Designing a helical minibinder for a Cellia MADF domain

How can a small binder match a surface that mixes hydrocarbon, hydrogen-bonding groups and charge? The site on this MADF domain-containing protein from Cellia is largely helical, with leucine and tyrosine lying among glutamines and glutamates. Covering nonpolar groups can favor binding, but burying a polar group without a partner has a cost. All structures and binding effects here are computed, so read them as predictions.

Target sequence: PIQATEKVLHLIQLVGTYPCLWKDSDRQYKNHEIRHQARREIGAALDEKPEDAQEKWKNLMNTYRRTKKEIARSQTTGSGASKILQDVWYGYEAMSFLHDTVVTRRTLNSVSKKVCM

Starting binder: SRAREFAEEIIRYAEFVARLAREDVEAARRAGPGSIPEDKAEANIRFYGAQLRRLRRDIRRLRELIEEEAAEQQ

Backbone model:
Amino acid sequence: PIQATEKVLHLIQLVGTYPCLWKDSDRQYKNHEIRHQARREIGAALDEKPEDAQEKWKNLMNTYRRTKKEIARSQTTGSGASKILQDVWYGYEAMSFLHDTVVTRRTLNSVSKKVCM
Amino acid sequence: SRAREFAEEIIRYAEFVARLAREDVEAARRAGPGSIPEDKAEANIRFYGAQLRRLRRDIRRLRELIEEEAAEQQ
Repeated sequence: PIQATEKVLHLIQLVGTYPCLWKDSDRQYKNHEIRHQARREIGAALDEKPEDAQEKWKNLMNTYRRTKKEIARSQTTGSGASKILQDVWYGYEAMSFLHDTVVTRRTLNSVSKKVCM
Repeated sequence: SRAREFAEEIIRYAEFVARLAREDVEAARRAGPGSIPEDKAEANIRFYGAQLRRLRRDIRRLRELIEEEAAEQQ
């Protein structure tokens, strides 16, 4: 429904503003106290328990990873990228801050630029 | 029609994005000068840029759907 889509987009927007939760090069990425505080702030903004928001985020990450793999597969089979994006789940573009940090290793195990020691 | 329904969906989505952006601005104003760290502002710019790209894509698809429906009615 529309309401679920809006809450999903709001959660994505909020997580994007806390690099410690997704950017492995962030200075606070391994700082458990900073990450826990970020999760509390996100929960408060959404009027949800931090644990519930985190579970939703975990599910969104699974959907994002699956969607990214499907897009990569389509590009390999010659499907137009713009057609694929027309049918893609609304959250994928909103999660674009992850495009460079989430690697689909099974689709990149051949000759890939990302395999640079 | 399919075009009308899709257009209404695009409008609802755009209105939601506008509401969220307005809420961000109002929160920044309540917090005062320097209240929003630069990295959070940059993240918001990235997020809203992505929504604009999605909206442009949806509008292109809407134009295609309108042409498809016009051809079907001839």

Each variant is compared with the template, the best design up to that point. Edited residues belong to the binder, and the target's residues are labelled as such.

1. Problem: Arg19, in helix 1, forms a salt bridge with target Glu6. What does Arg19Phe do? Solution: The edit is predicted to be harmful, and no reliable bound arrangement emerges. A neutral ring cannot pair with a carboxylate, which probably explains the loss.

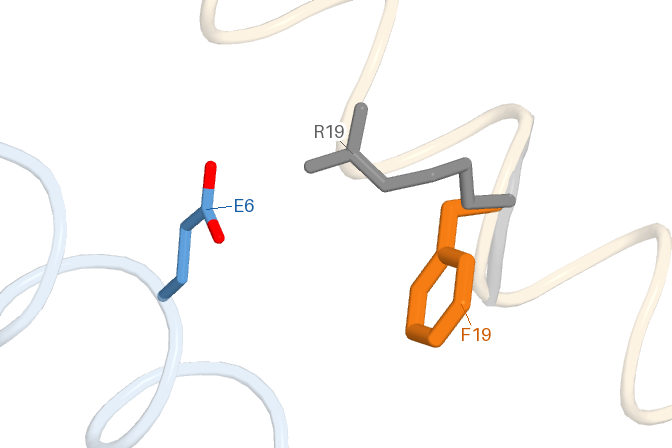
Arg19Phe overlaid on the template's pose near target Glu6, with the old side chain gray, the new one orange and target residues blue. Dashes in these pictures mark polar contacts in a single prediction; the text counts only contacts that most of the models share.

2. Problem: Glu23 in helix 1 has no steady target contact, and Asp39 in helix 2 grazes target Pro19. How do Glu23Lys and Asp39Glu fare together? Solution: The modelled interaction gets stronger, and this variant becomes the template. Lys23 brushes target His10, while the longer Glu39 rests against target Pro19, despite the like charge of target Asp26 nearby. Either edit, or both, could be responsible.

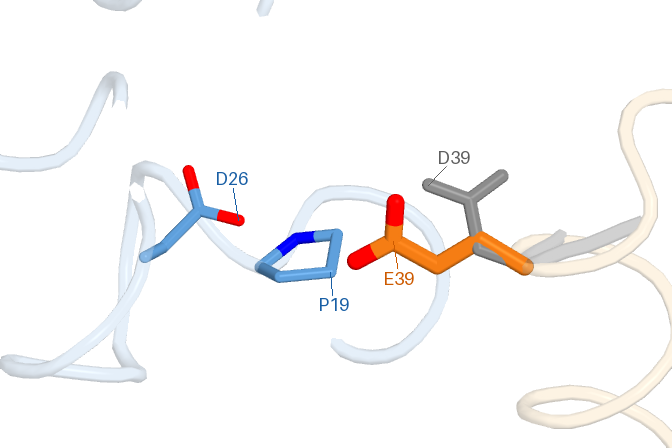
Asp39Glu with target Pro19 and Asp26.

3. Problem: Ala21, in helix 1, makes no lasting contact with the target. What follows from Ala21Leu? Solution: The variant is far less likely to bind, by the model, and has no dependable pose. Interface contacts do not explain this; perhaps leucine crowds the binder's own fold.

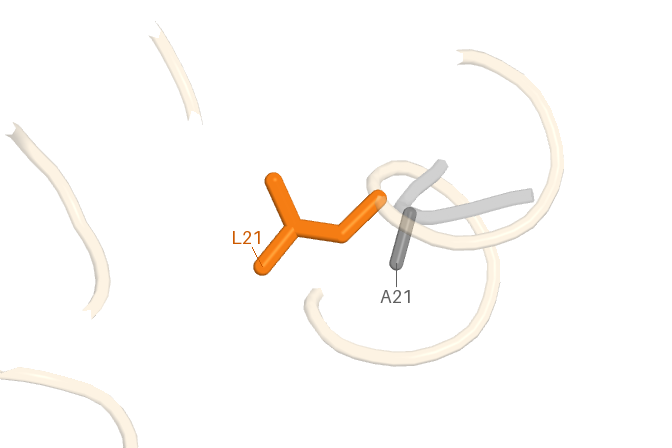
Ala21Leu, with no target residue close enough to draw.

4. Problem: Phe47, in helix 2, lies against target Gln13 and Ala94. What is the effect of Phe47Asn? Solution: It is predicted to be very damaging, leaving the placement of the binder uncertain. A short polar amide probably cannot replace the ring's broad nonpolar surface.

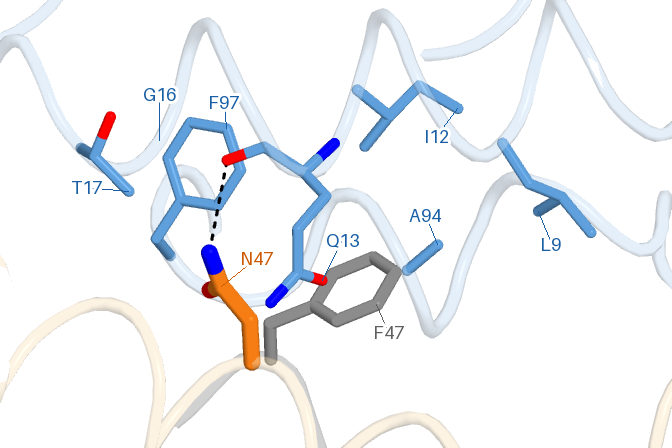
Phe47Asn with target residues including Leu9, Ile12, Gln13 and Ala94.

5. Problem: Ala50, in helix 2, lightly touches target Glu93 and Ser96. How does Ala50Tyr compare? Solution: It underperforms in silico. Tyr50 does pack against target Ser96, but a bulky ring may fit poorly beside these polar residues.

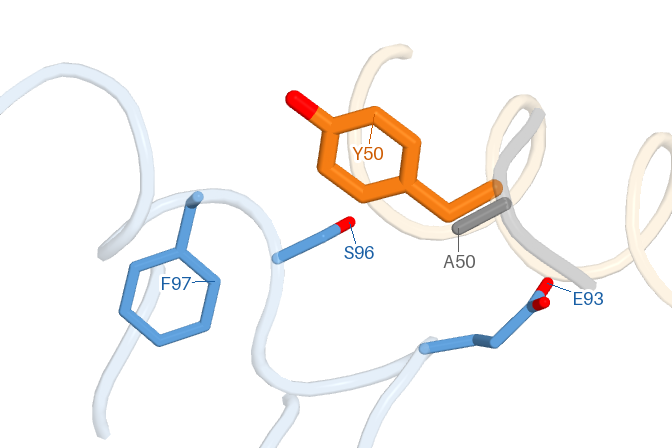
Ala50Tyr with target Glu93, Ser96 and Phe97.

6. Problem: What happens when Phe47Gly removes the side chain that meets target Gln13 and Ala94? Solution: The modelled interaction gets much weaker, with no convincing complex. As with asparagine, lost packing is the likely cause, and glycine may also loosen helix 2.

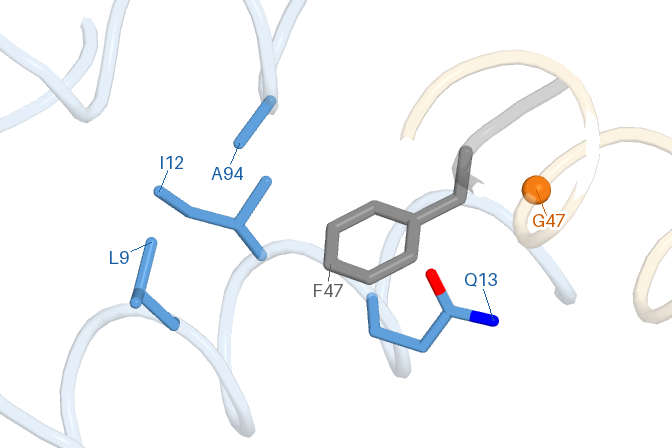
Phe47Gly with target Leu9, Ile12, Gln13 and Ala94.

7. Problem: What if Phe47Glu puts an acid in place of the ring against target Gln13 and Ala94? Solution: The edit is predicted to be very harmful, and the binder finds no settled position. Glutamate would be costly to bury, but the common thread with asparagine and glycine seems to be the missing large hydrophobe.

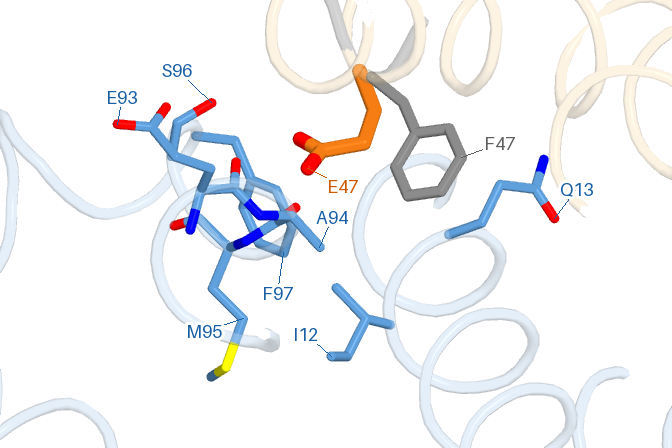
Phe47Glu overlaid on the template's pose, with target residues including Ile12, Gln13, Glu93 and Ala94.

8. Problem: Glu39 rests on target Pro19, close to the negative charge of target Asp26. How does Glu39Phe fare? Solution: It underperforms badly in silico and yields no trustworthy pose. Although the like-charge pairing is removed, a large hydrophobic ring may suit this spot less than an acid does.

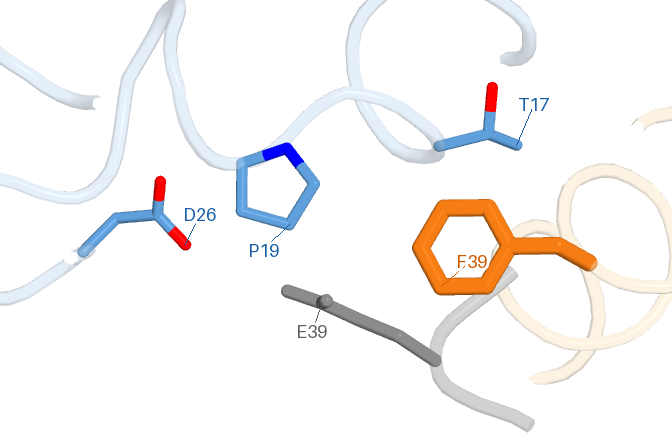
Glu39Phe overlaid on the template's pose, with target Thr17, Pro19 and Asp26.

9. Problem: In helix 2, Lys40 packs against target Thr17 and Tyr18, and Arg54 against target Tyr90. What do Lys40Ser and Arg54Tyr do together? Solution: By the model, binding becomes much less likely, and no clear docking survives. Two long, positive side chains disappear at once, so the blame cannot be divided.

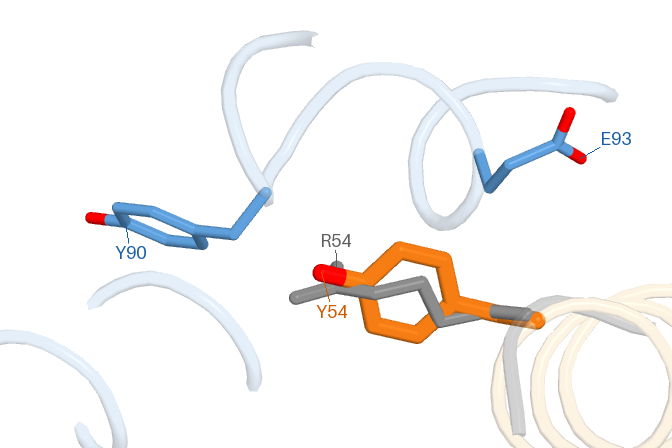
Arg54Tyr overlaid on the template's pose, with target Tyr90 and Glu93.

10. Problem: With Arg54 lying against target Tyr90, what does Arg54Trp do alone? Solution: The modelled interaction gets weaker. Trp54 contacts both Tyr90 and Glu93 on the target, but lacks arginine's flexibility and its positive charge, which plausibly suits the neighboring glutamate.

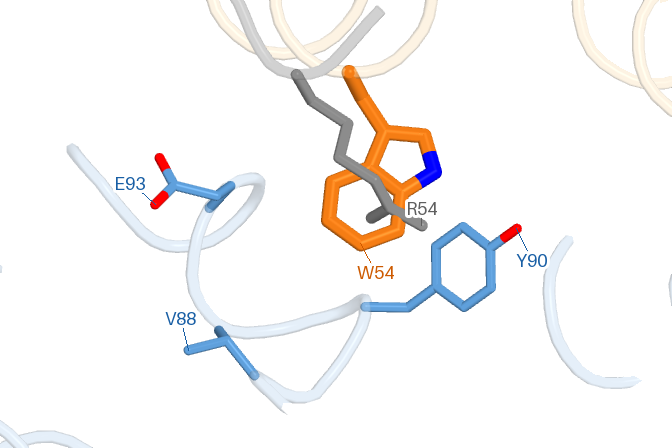
Arg54Trp with target Val88, Tyr90 and Glu93.

11. Problem: Arg4, early in helix 1, has no regular partner on the target. What comes of Arg4Glu? Solution: The edit is predicted to be helpful and joins the template. Glu4 has no steady partner either, so contacts offer no explanation. An acid near the amino terminus may stabilize the helix by complementing its dipole.

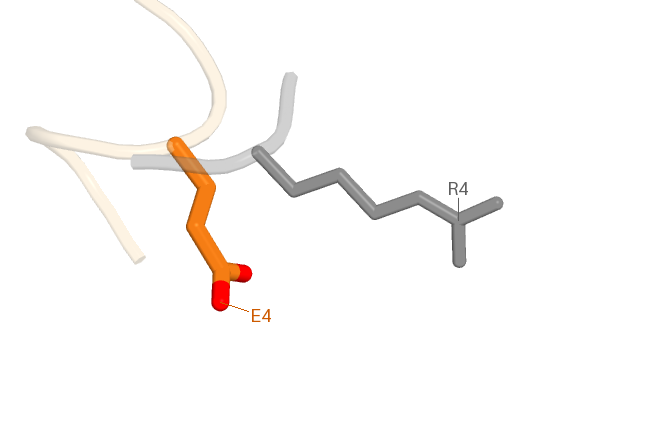
Arg4Glu, with no target residue near enough to show.

12. Problem: In helix 2, Asn44 hydrogen-bonds to target Gln13, while Arg61 both hydrogen-bonds to and packs against target Gln86. How do Asn44Ser and Arg61Ser fare as a pair? Solution: They are predicted to be highly damaging. Ser44 keeps the hydrogen bond, but Ser61 loses touch with the target. Binder Tyr13 also leaves target Tyr90, and binder Lys40 loses a hydrogen bond to the backbone of target Thr17. Shortening Arg61 is a plausible cause, though neither edit is isolated.

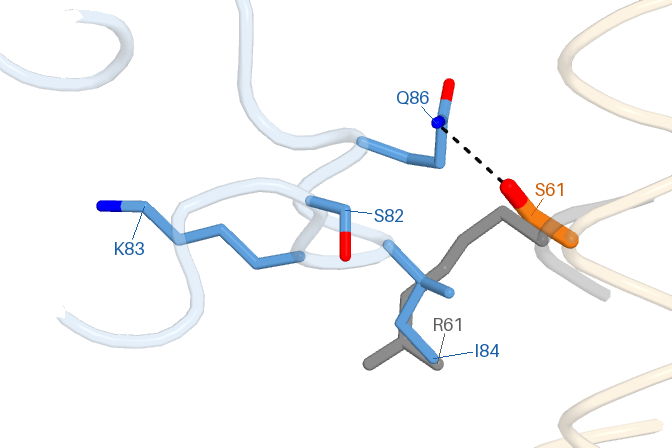
Arg61Ser with target Ser82, Lys83, Ile84 and Gln86.

13. Problem: Asp58, in helix 2, has no consistent target contact. What does Asp58Asn do? Solution: It is predicted to be tolerated, performing about the same, and the template stays as it is. Asn58 also lacks a steady partner, which may be why removing the charge matters little here.

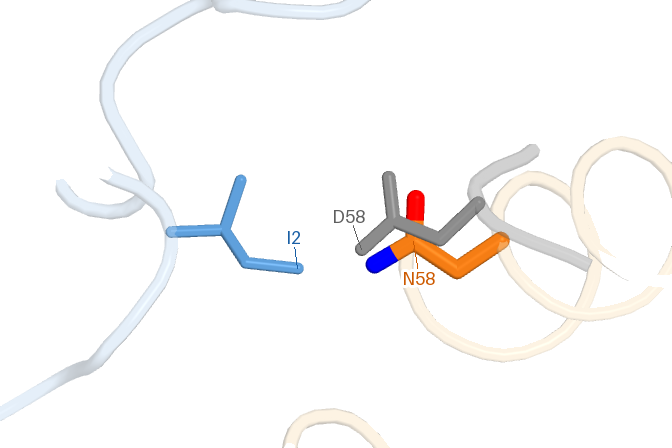
Asp58Asn with target Ile2.

14. Problem: In the current template, Asp24 of helix 1 only skims target Gln13. What is the effect of Asp24His? Solution: The variant outperforms the template in silico and replaces it. His24 hydrogen-bonds to target Gln13 and packs against it, while binder Phe47 trades target Ala94 for target Ile12. Imidazole offers both polar atoms and a flat face, a likely match for glutamine.

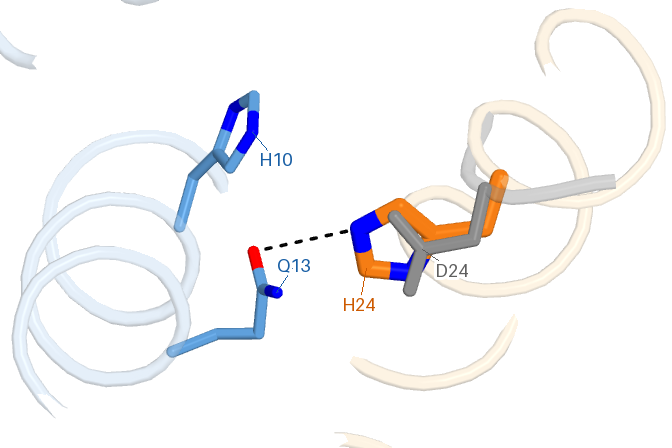
Asp24His with target His10 and Gln13.

15. Problem: Lys40 now lies against target Thr17 and hydrogen-bonds to its backbone. How does Lys40Arg compare? Solution: The variant is less likely to bind, by the model. Arg40 packs against target Thr17 and Tyr18 but lacks the backbone bond. The charge is unchanged, so lysine's compact tip probably fits better.

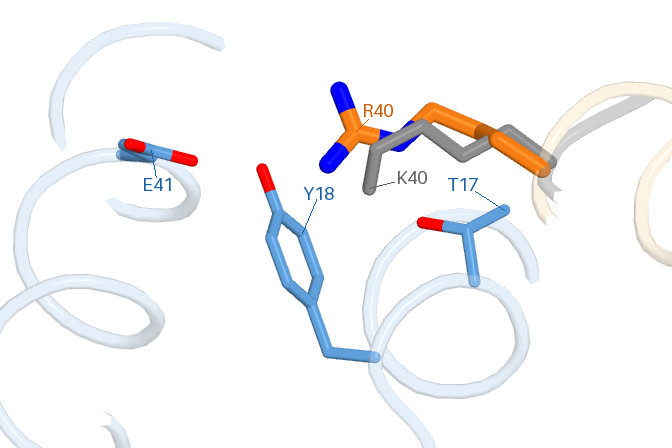
Lys40Arg with target Thr17, Tyr18 and Glu41.

16. Problem: Asn44 makes a hydrogen bond with target Gln13. What follows from Asn44Val? Solution: The modelled interaction gets far weaker. Val44 only grazes target Gln13 and Thr17, and its side chain cannot hydrogen-bond, probably the main cost. Elsewhere, binder Tyr13 loses target Ala4 and Tyr90, and binder Phe16 exchanges target Ala4 for Leu9. A new hydrogen bond from binder Arg54 to the backbone of target Tyr90 does not compensate.

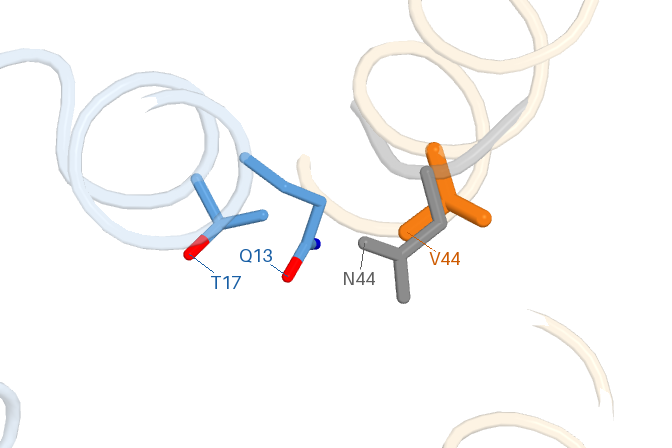
Asn44Val with target Gln13 and Thr17.

17. Problem: Asp58 still has no steady target contact. What does Asp58Asn do in the template containing His24? Solution: Here it is predicted to be advantageous and is kept. Asn58 lightly touches target Gln86, and binder Arg57 gains a hydrogen bond to the backbone of target Leu85, while binder Glu39 slips off target Pro19. Removing the acid may free Arg57, but the neutral result in variant 13 suggests that any benefit depends on context.

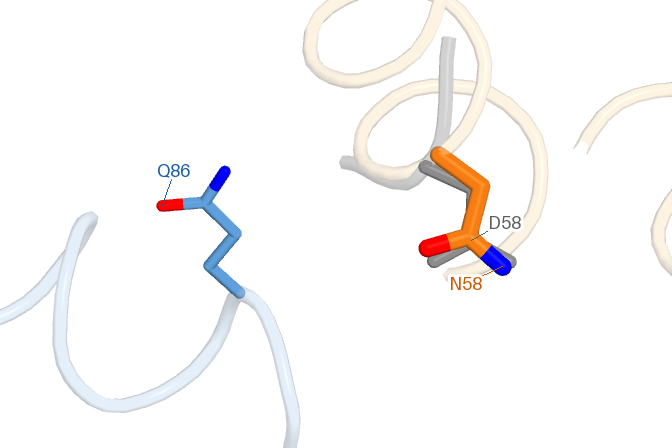
Asp58Asn with target Gln86.

The best design overall carries Arg4Glu, Glu23Lys, Asp24His, Asp39Glu and Asp58Asn. It far outperforms the starting binder in silico, and its interface is modelled with confidence.

Final binder: SRAEEFAEEIIRYAEFVARLARKHVEAARRAGPGSIPEEKAEANIRFYGAQLRRLRRNIRRLRELIEEEAAEQQ

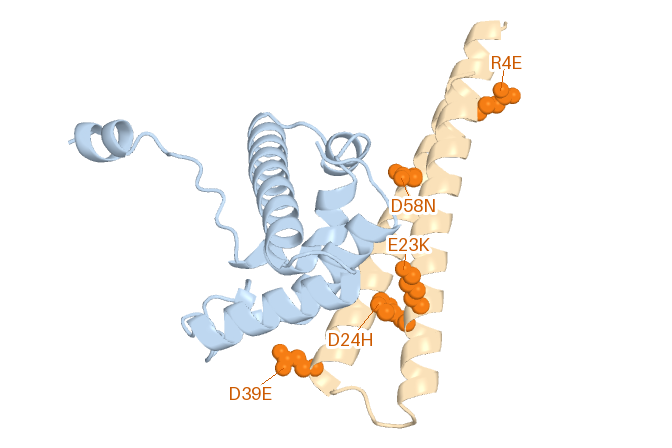
The whole final complex, with the target pale blue, the binder pale orange and the side chains that differ from the start as orange spheres.

What does this target want from a binder? The predictions favor a hydrophobic center, with a large ring at binder position 47 against target Leu9, Ile12 and Gln13. Binder Tyr13, Phe16 and Leu20 extend the packing around target Leu9, although none was edited. Target Gln13 is best served by hydrogen-bonding partners, here binder His24 and Asn44, and the backbone of target Thr17 by lysine at binder position 40.

Around that center, the predictions favor long, positive side chains. Binder Arg19 and Lys23 form salt bridges with target Glu6, and binder Arg53 forms one with target Glu93. Binder Arg54 lies against target Tyr90 and Glu93, while binder Arg57 and Arg61 reach target Leu85 and Gln86. Glutamate at binder position 4 and, in the final context, asparagine at 58 also appear helpful.

The models argue against aromatic rings at binder positions 19, 39, 50 and 54, leucine at 21, valine at 44, and small or polar replacements at 47. Added contact alone does not make a better predicted binder: each side chain must suit the chemistry it meets.